# Fitting a minibinder to a cyclophilin-like domain

The target is a cyclophilin-like domain-containing protein: MRIRLTIDGHKADGTLNDSPAGRDLAGLLPLTLALEDFHGTERIGYPPRKLTTDGAPQPSAAKARDLAYYAPWGNLAVFYQDGPAPSADLLILGHLDAPVEQLARAERITVEPAS

The starting design is an 83-residue helical minibinder: SIKAKKVLKKLEEIESLLPYDPGKTARILALLEVIAELVRKGKKGRKKALKYAKMMKPAVKAMDEYNEEIEELLSEIIEILEQ

Predicted structure:
């Protein structure tokens, strides 16, 4: 599923994968999140509710420009550096076509369907 | 301070009890580091250290291995920070 991002007023493209959690997030769009830095690798924000973890695919490692969901906290994560090793707790939801330098300083994003 | 020293020691004990699981423990290790830094700032860091200590609870419960000692140490940290 293609998505449109507005990152601190600047537009970018992205995709959500076909995971159950990716589709669950798609049902919340359009979504605006305030972001805060976590540990120098990712910016995090909290959707209005937790996403499903049912039917999650095999975990994969988080990479720079991935959009992920950390289930124990219920936050979305925007990675601007490569993240941790694969974990069932960290669900990869999609990929963002924005420069990592922009993602690293992002304070607010709006995510909406592209079409 | 005495509170900071007690919390820092308990954070070290938690770290020593973590299993080798780089995916599952990554968030917990990051939280231990962030909480320790905040606690070293004294009263200025206490509120945010308490916030992160409470956020560690669900991350610890999500580990494949239940560890009652880690949960007890974390509860003690929270009690100290709430004083």
């Amino acid at each position: 599923m293609r998505i449109r991002l507005t990152i601190d007023g600047h537009k970018a493209d992205g995709t959500l994968n076909d995971s159950p959690a990716g589709r669950d997030l798609a049902g919340l769009l359009p979504l605006t999140l305030a972001l805060e830095d976590f540990h120098g690798t990712e910016r995090i924000g909290y959707p209005p509710r937790k996403l499903t973890t049912d039917g999650a695919p095999q975990p994969s490692a988080a990479k720079a420009r991935d959009l992920a969901y950390y289930a124990p906290w219920g936050n979305l994560a925007v990675f601007y550096q490569d993240g941790p090793a694969p974990s069932a707790d960290l669900l990869i939801l999609g990929h963002l076509d924005a420069p990592v330098e922009q993602l690293a300083r992002a304070e607010r994003i709006t995510v909406e369907p592209a079409s | 301070s005495i509170k900071a020293k007690k919390v820092l020691k308990k954070l070290e004990e938690i770290e020593s009890l973590l299993p080798y699981d780089p995916g599952k423990t990554a968030r917990i290790l990051a939280l231990l580091e962030v909480i320790a830094e905040l606690v070293r700032k004294g009263k200025k860091g206490r509120k945010k250290a308490l916030k992160y200590a409470k956020m560690m609870k669900p991350a610890v419960k999500a580990m494949d291995e239940y560890n009652e000692e880690i949960e007890e140490l974390l509860s003690e940290i929270i009690e100290i920070l709430e004083q």

The site on the target includes strand residues E36, F38, E42, Y70 and N75, helical residues P72 and W73, and loop residues such as H39, Y46, P84 and D89. The binder meets it with helices 2 and 3. Every structure and binding outcome here comes from a computed model rather than a measurement. Each design mutates the running best and is compared with it, and only improvements are carried forward.

## The surface around target F38 and P84

Q: What's L31A, in binder helix 2, likely to do to binding?

A: Likely enhance it. Leucine and alanine both rest against target F38 and W73, but the smaller residue may let the helix settle differently. Binder E33 gains packing with target H39, binder V34 reaches target F38, and binder K48 forms a salt bridge with target E36, although binder R27 slips off W73. L31A joins the running best.

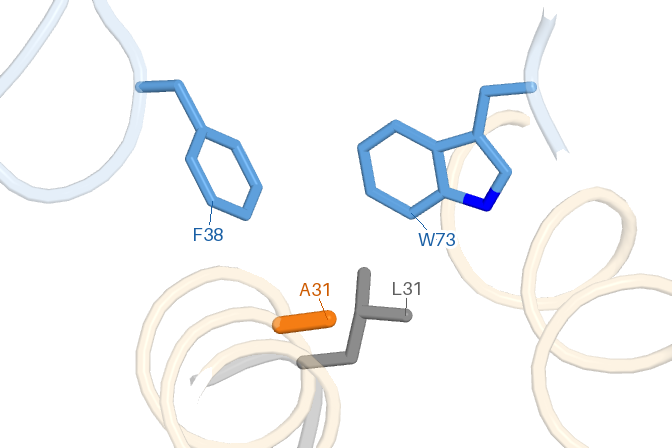
L31A beside target F38 and W73, with the old side chain gray, the new one orange and target residues blue. Dashes in these pictures mark polar contacts in a single prediction; the description keeps to bonds found in a majority of the models.

Q: If you try A30E with Y52E, what outcome would you anticipate?

A: A steep predicted decline. In the running best, A30 lies against target F38 and H39, while Y52, on helix 3, touches target F38 and W73 and hydrogen-bonds to target E36. The variant cannot be placed reliably. Negative charges plausibly suit this aromatic, acidic surface poorly, but neither mutation can be blamed alone.

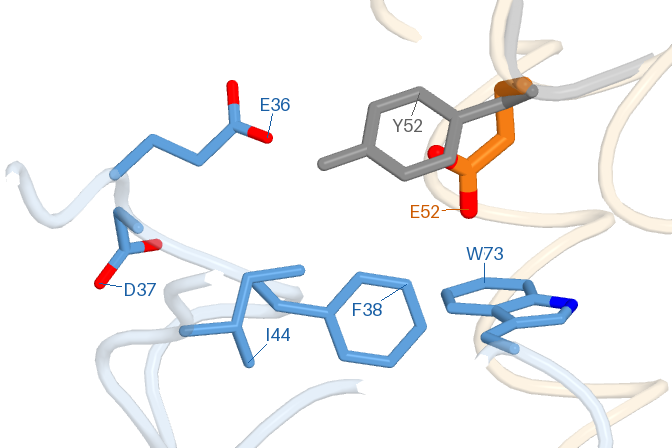
Y52E, laid onto the earlier design's pose, near target E36, F38 and W73.

Q: What does A26I, in helix 2, do to predicted affinity?

A: It lowers it. Alanine only grazes target P84, whereas isoleucine packs against it, and binder G23 gains a backbone hydrogen bond to target S87. These added contacts do not explain the decline.

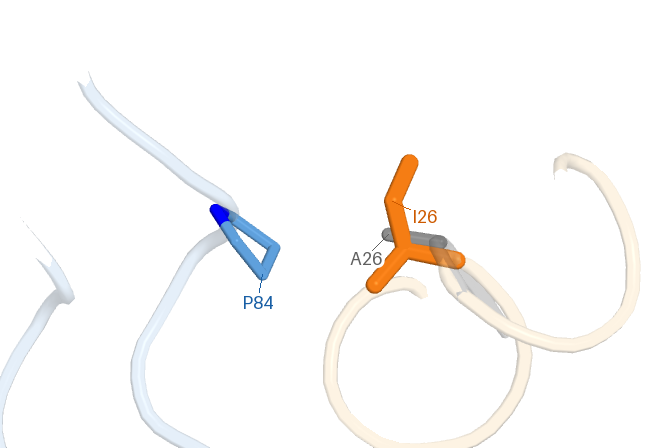
A26I beside target P84.

## The patch around target Y70 and W73

Q: What are R27Y and P58L together likely to do to binding?

A: Likely diminish it. On helix 2, tyrosine keeps arginine's contact with target Y70 and adds F38 and W73, but the salt bridge to target E42 becomes a hydrogen bond. Binder A31 loses F38, while binder G23 gains a backbone hydrogen bond to target S87. Position 58, on helix 3, only brushes target P72 either way. Losing the charge pair may cost more than the new packing repays, though the mutations are not separated.

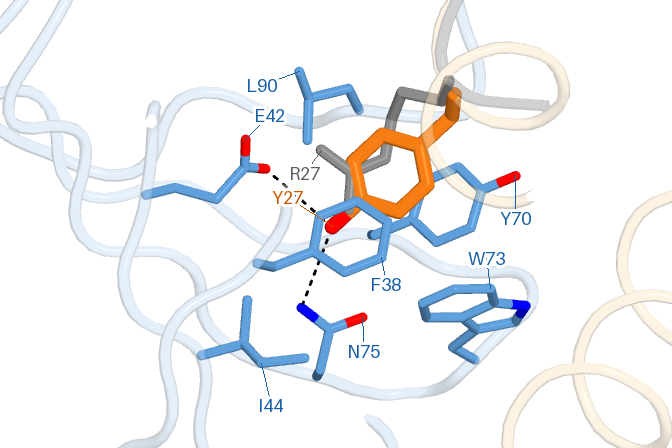
R27Y among target F38, E42, Y70 and W73.

Q: Suppose you combine A30Y with M55F. What would you anticipate?

A: A large drop in predicted binding, with no dependable bound structure. Beforehand, A30 sits against target F38 and H39, and M55, on helix 3, contacts target Y46 and W73, with a backbone hydrogen bond to the latter. Either new ring might crowd the interface.

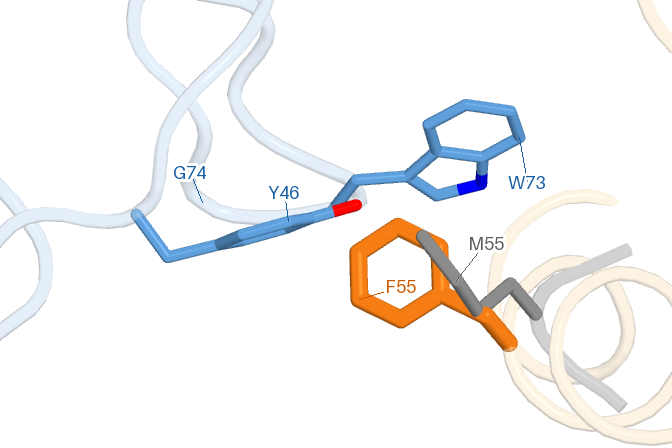
M55F, laid onto the earlier design's pose, near target Y46, W73 and G74.

Q: What do Y52W and A59T, both in helix 3, do to modelled affinity?

A: They lower it. Tryptophan spreads over target E36, F38, I44 and W73 but lacks tyrosine's hydrogen bond to E36, and binder K48 loses its salt bridge there. Threonine hydrogen-bonds to target Y70 and W73, which alanine hardly reaches, and binder R27 regains W73. The losses at E36 or the extra bulk at either position may outweigh those gains.

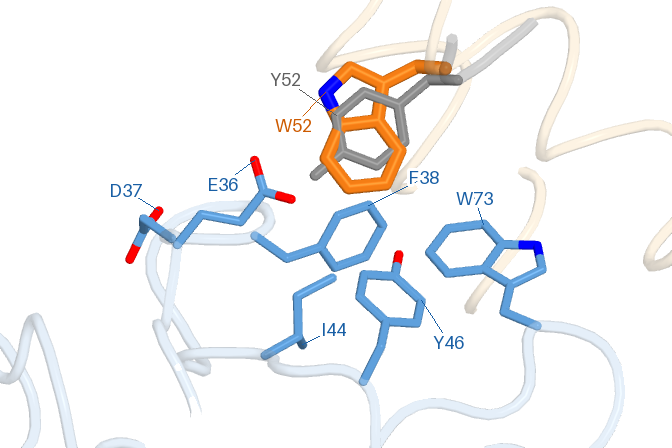
Y52W near target E36, F38, I44 and W73.

Q: What are A59S and E71D likely to do to binding?

A: Likely enhance it. Serine turns alanine's glancing contacts with target Y70 and W73 into hydrogen bonds. Binder R27 gains packing with W73 and a hydrogen bond to target N75, and binder P58 settles onto target P72, although binder A31 leaves target F38. Position 71, in helix 4, has no lasting target contact either way. The small hydroxyl side chain is a plausible contributor, but it is not tested alone. Both mutations join L31A in the running best.

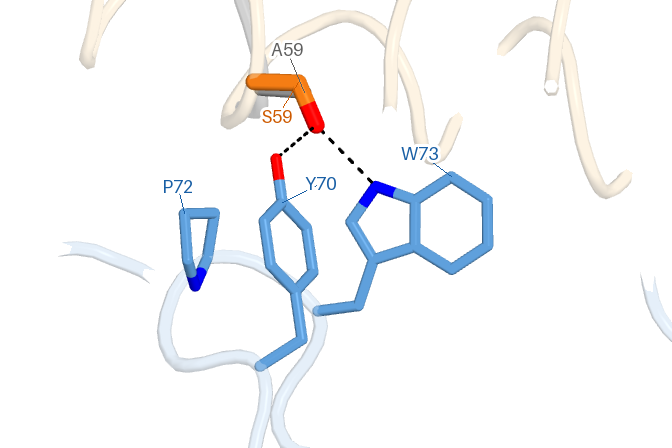
A59S beside target Y70, P72 and W73.

## Target E42 and its aromatic neighbours

Q: If you try R27W, what outcome would you anticipate?

A: Essentially no change in predicted binding. Arginine's salt bridge to target E42 and hydrogen bond to target N75 disappear, as does binder E33's packing with target H39. Tryptophan covers target F38, E42, I44, Y70, W73 and L90, and this broad contact may compensate. The running best keeps arginine.

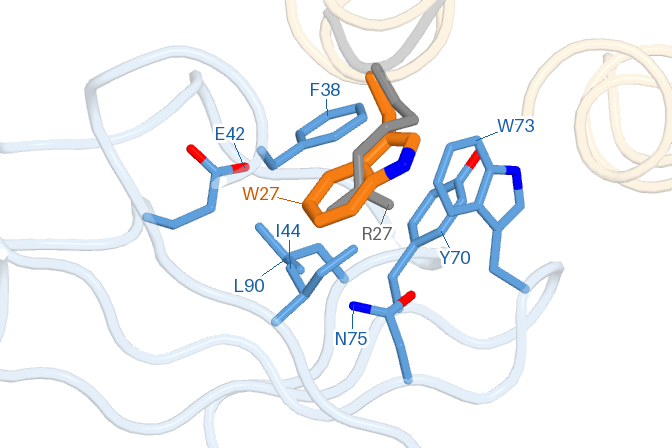
R27W among target F38, E42, I44, Y70, W73 and L90.

Q: What does R27I do to computed affinity?

A: It lowers it. Isoleucine still touches target Y70 and W73 but gives up F38, E42 and N75. It apparently offers neither arginine's polar reach nor tryptophan's breadth.

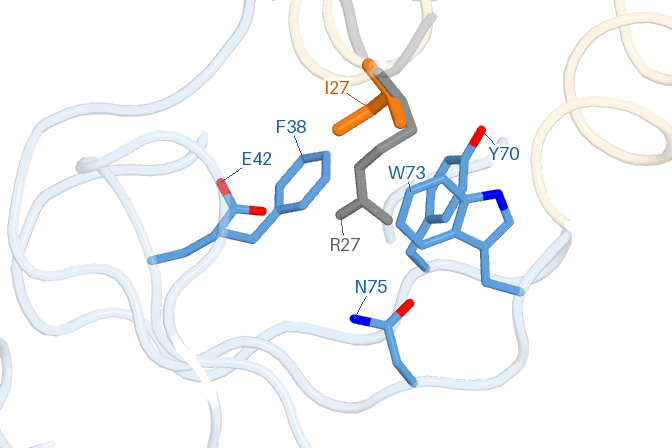
R27I near target F38, E42, Y70, W73 and N75.

Q: What are L32I and M56L likely to do to binding?

A: Likely nothing much. Position 32, in helix 2, has no consistent target contact, and position 56, in helix 3, only skims target W73 before and after. These conservative hydrophobic swaps are not carried forward.

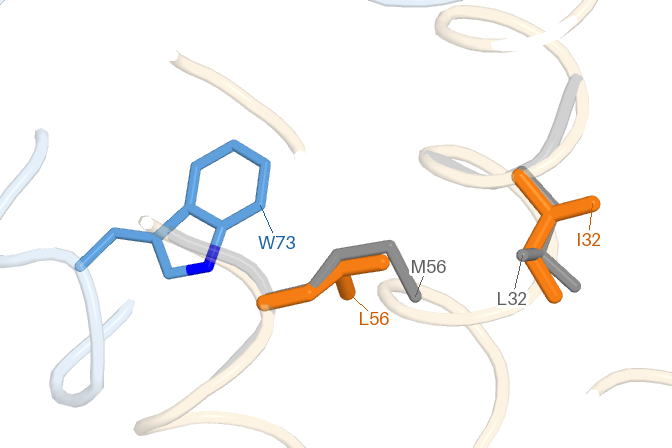
M56L and L32I, with target W73.

Q: What would you anticipate from pairing R27L with A30S?

A: A sharp predicted decline, and the model finds no trustworthy placement. Leucine cannot reproduce arginine's bonds to target E42 and N75, while serine puts a polar group where alanine meets target F38 and H39. Either or both could contribute.

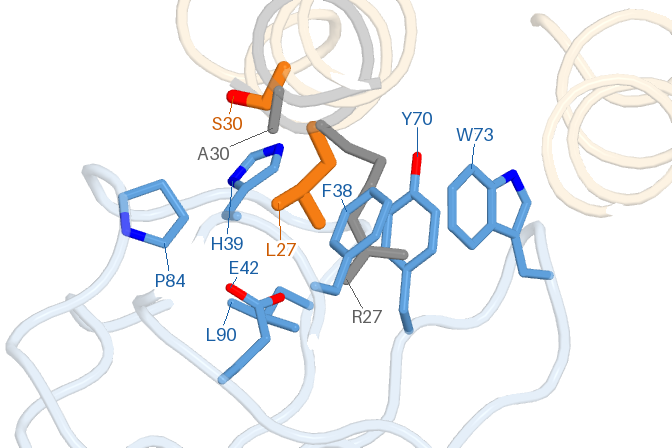
R27L and A30S near target F38, H39, E42, Y70 and W73.

## From target H39 to the end of binder helix 3

Q: What does E33Q, in helix 2, do to predicted affinity?

A: It lowers it. Glutamine preserves the hydrogen bond to target H39 but no longer packs against it. That lost contact, or the loss of negative charge beside histidine, may be responsible.

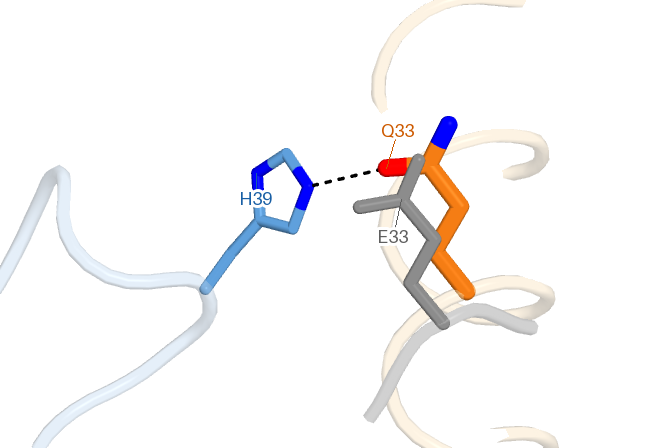
E33Q beside target H39.

Q: What are M56Y and S59V likely to do to binding?

A: Likely diminish it greatly, leaving the bound arrangement uncertain. Valine has no hydroxyl to replace serine's hydrogen bonds to target Y70 and W73, and tyrosine adds a large ring where methionine scarcely meets W73. Lost bonds and crowding are both possible causes.

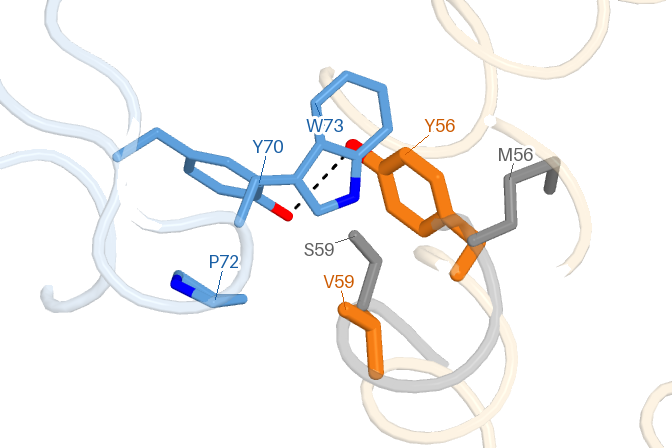
S59V and M56Y near target Y70, P72 and W73.

Q: If you try M63L with L74V, what would you anticipate?

A: An improvement in predicted binding. Neither binder position 63, in a loop, nor 74, in helix 4, holds a target contact before or after, so the contacts do not explain it. Both mutations enter the running best.

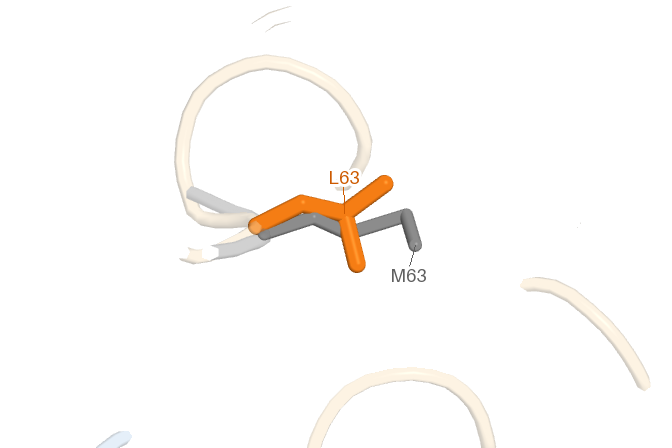
M63L, with no target residue close enough to be drawn.

## Target E36 and the nearby aromatics

Q: What does K48T, in helix 3, do to modelled affinity?

A: It leaves it about the same. Threonine loses the salt bridge to target E36 and makes no steady contact in its place, suggesting that this bridge contributes little. Lysine stays.

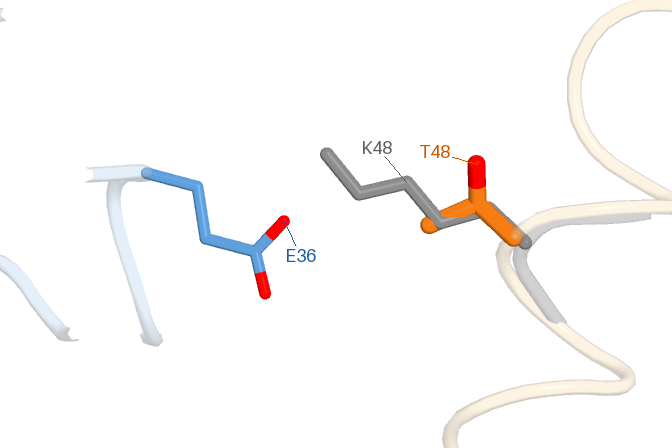
K48T near target E36.

Q: What are A30S and K48E likely to do to binding?

A: Likely diminish it. Serine retains alanine's packing with target F38 and H39 and adds a hydrogen bond to H39. Glutamate replaces the salt bridge with a negative charge near target E36. Repulsion could cost more than simply removing the bridge, though serine may also carry a penalty.

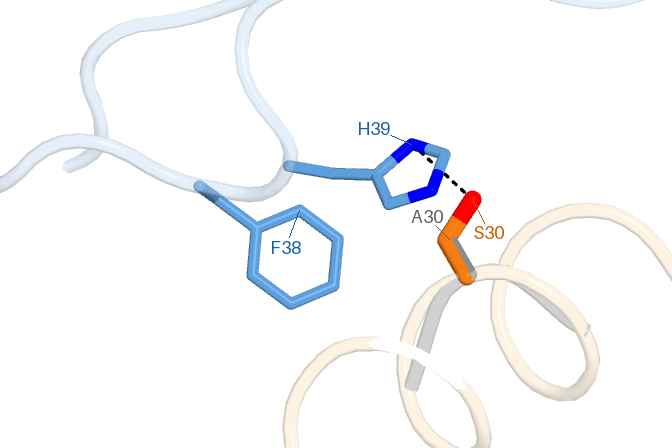
A30S beside target F38 and H39.

## The whole interface

The overall best design carries L31A, A59S, M63L, E71D and L74V. It has a confidently modelled interface and is predicted to bind far better than the start.

Its sequence is: SIKAKKVLKKLEEIESLLPYDPGKTARILAALEVIAELVRKGKKGRKKALKYAKMMKPSVKALDEYNEEIDELVSEIIEILEQ

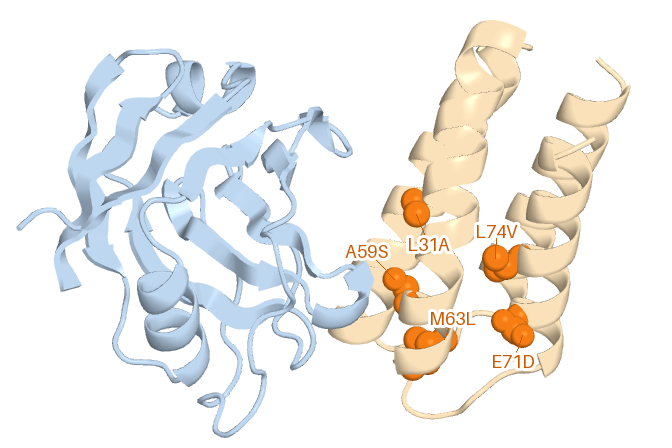
The final complex, with the target pale blue, the binder pale orange and the side chains that differ from the start as orange spheres.

On binder helix 2, the predictions favor alanine at 26 and 31, facing target P84 and W73, and glutamate at 33, against target H39. Position 27 suits arginine, which combines aromatic packing with bonds to target E42 and N75, and tryptophan does about as well. Alanine is the safest choice at 30, although every replacement there comes with a second mutation.

On helix 3, the favored design has Y52 and M55 against target W73, with Y52 also hydrogen-bonding to target E36. The small, polar S59 bonds to target Y70 and W73. These preferences also rest on paired mutations.

The predictions argue against isoleucine at 26 or 27 and glutamine at 33. More tentatively, they discourage extra bulk at 30, branched side chains at 59, and acidic residues near target E36.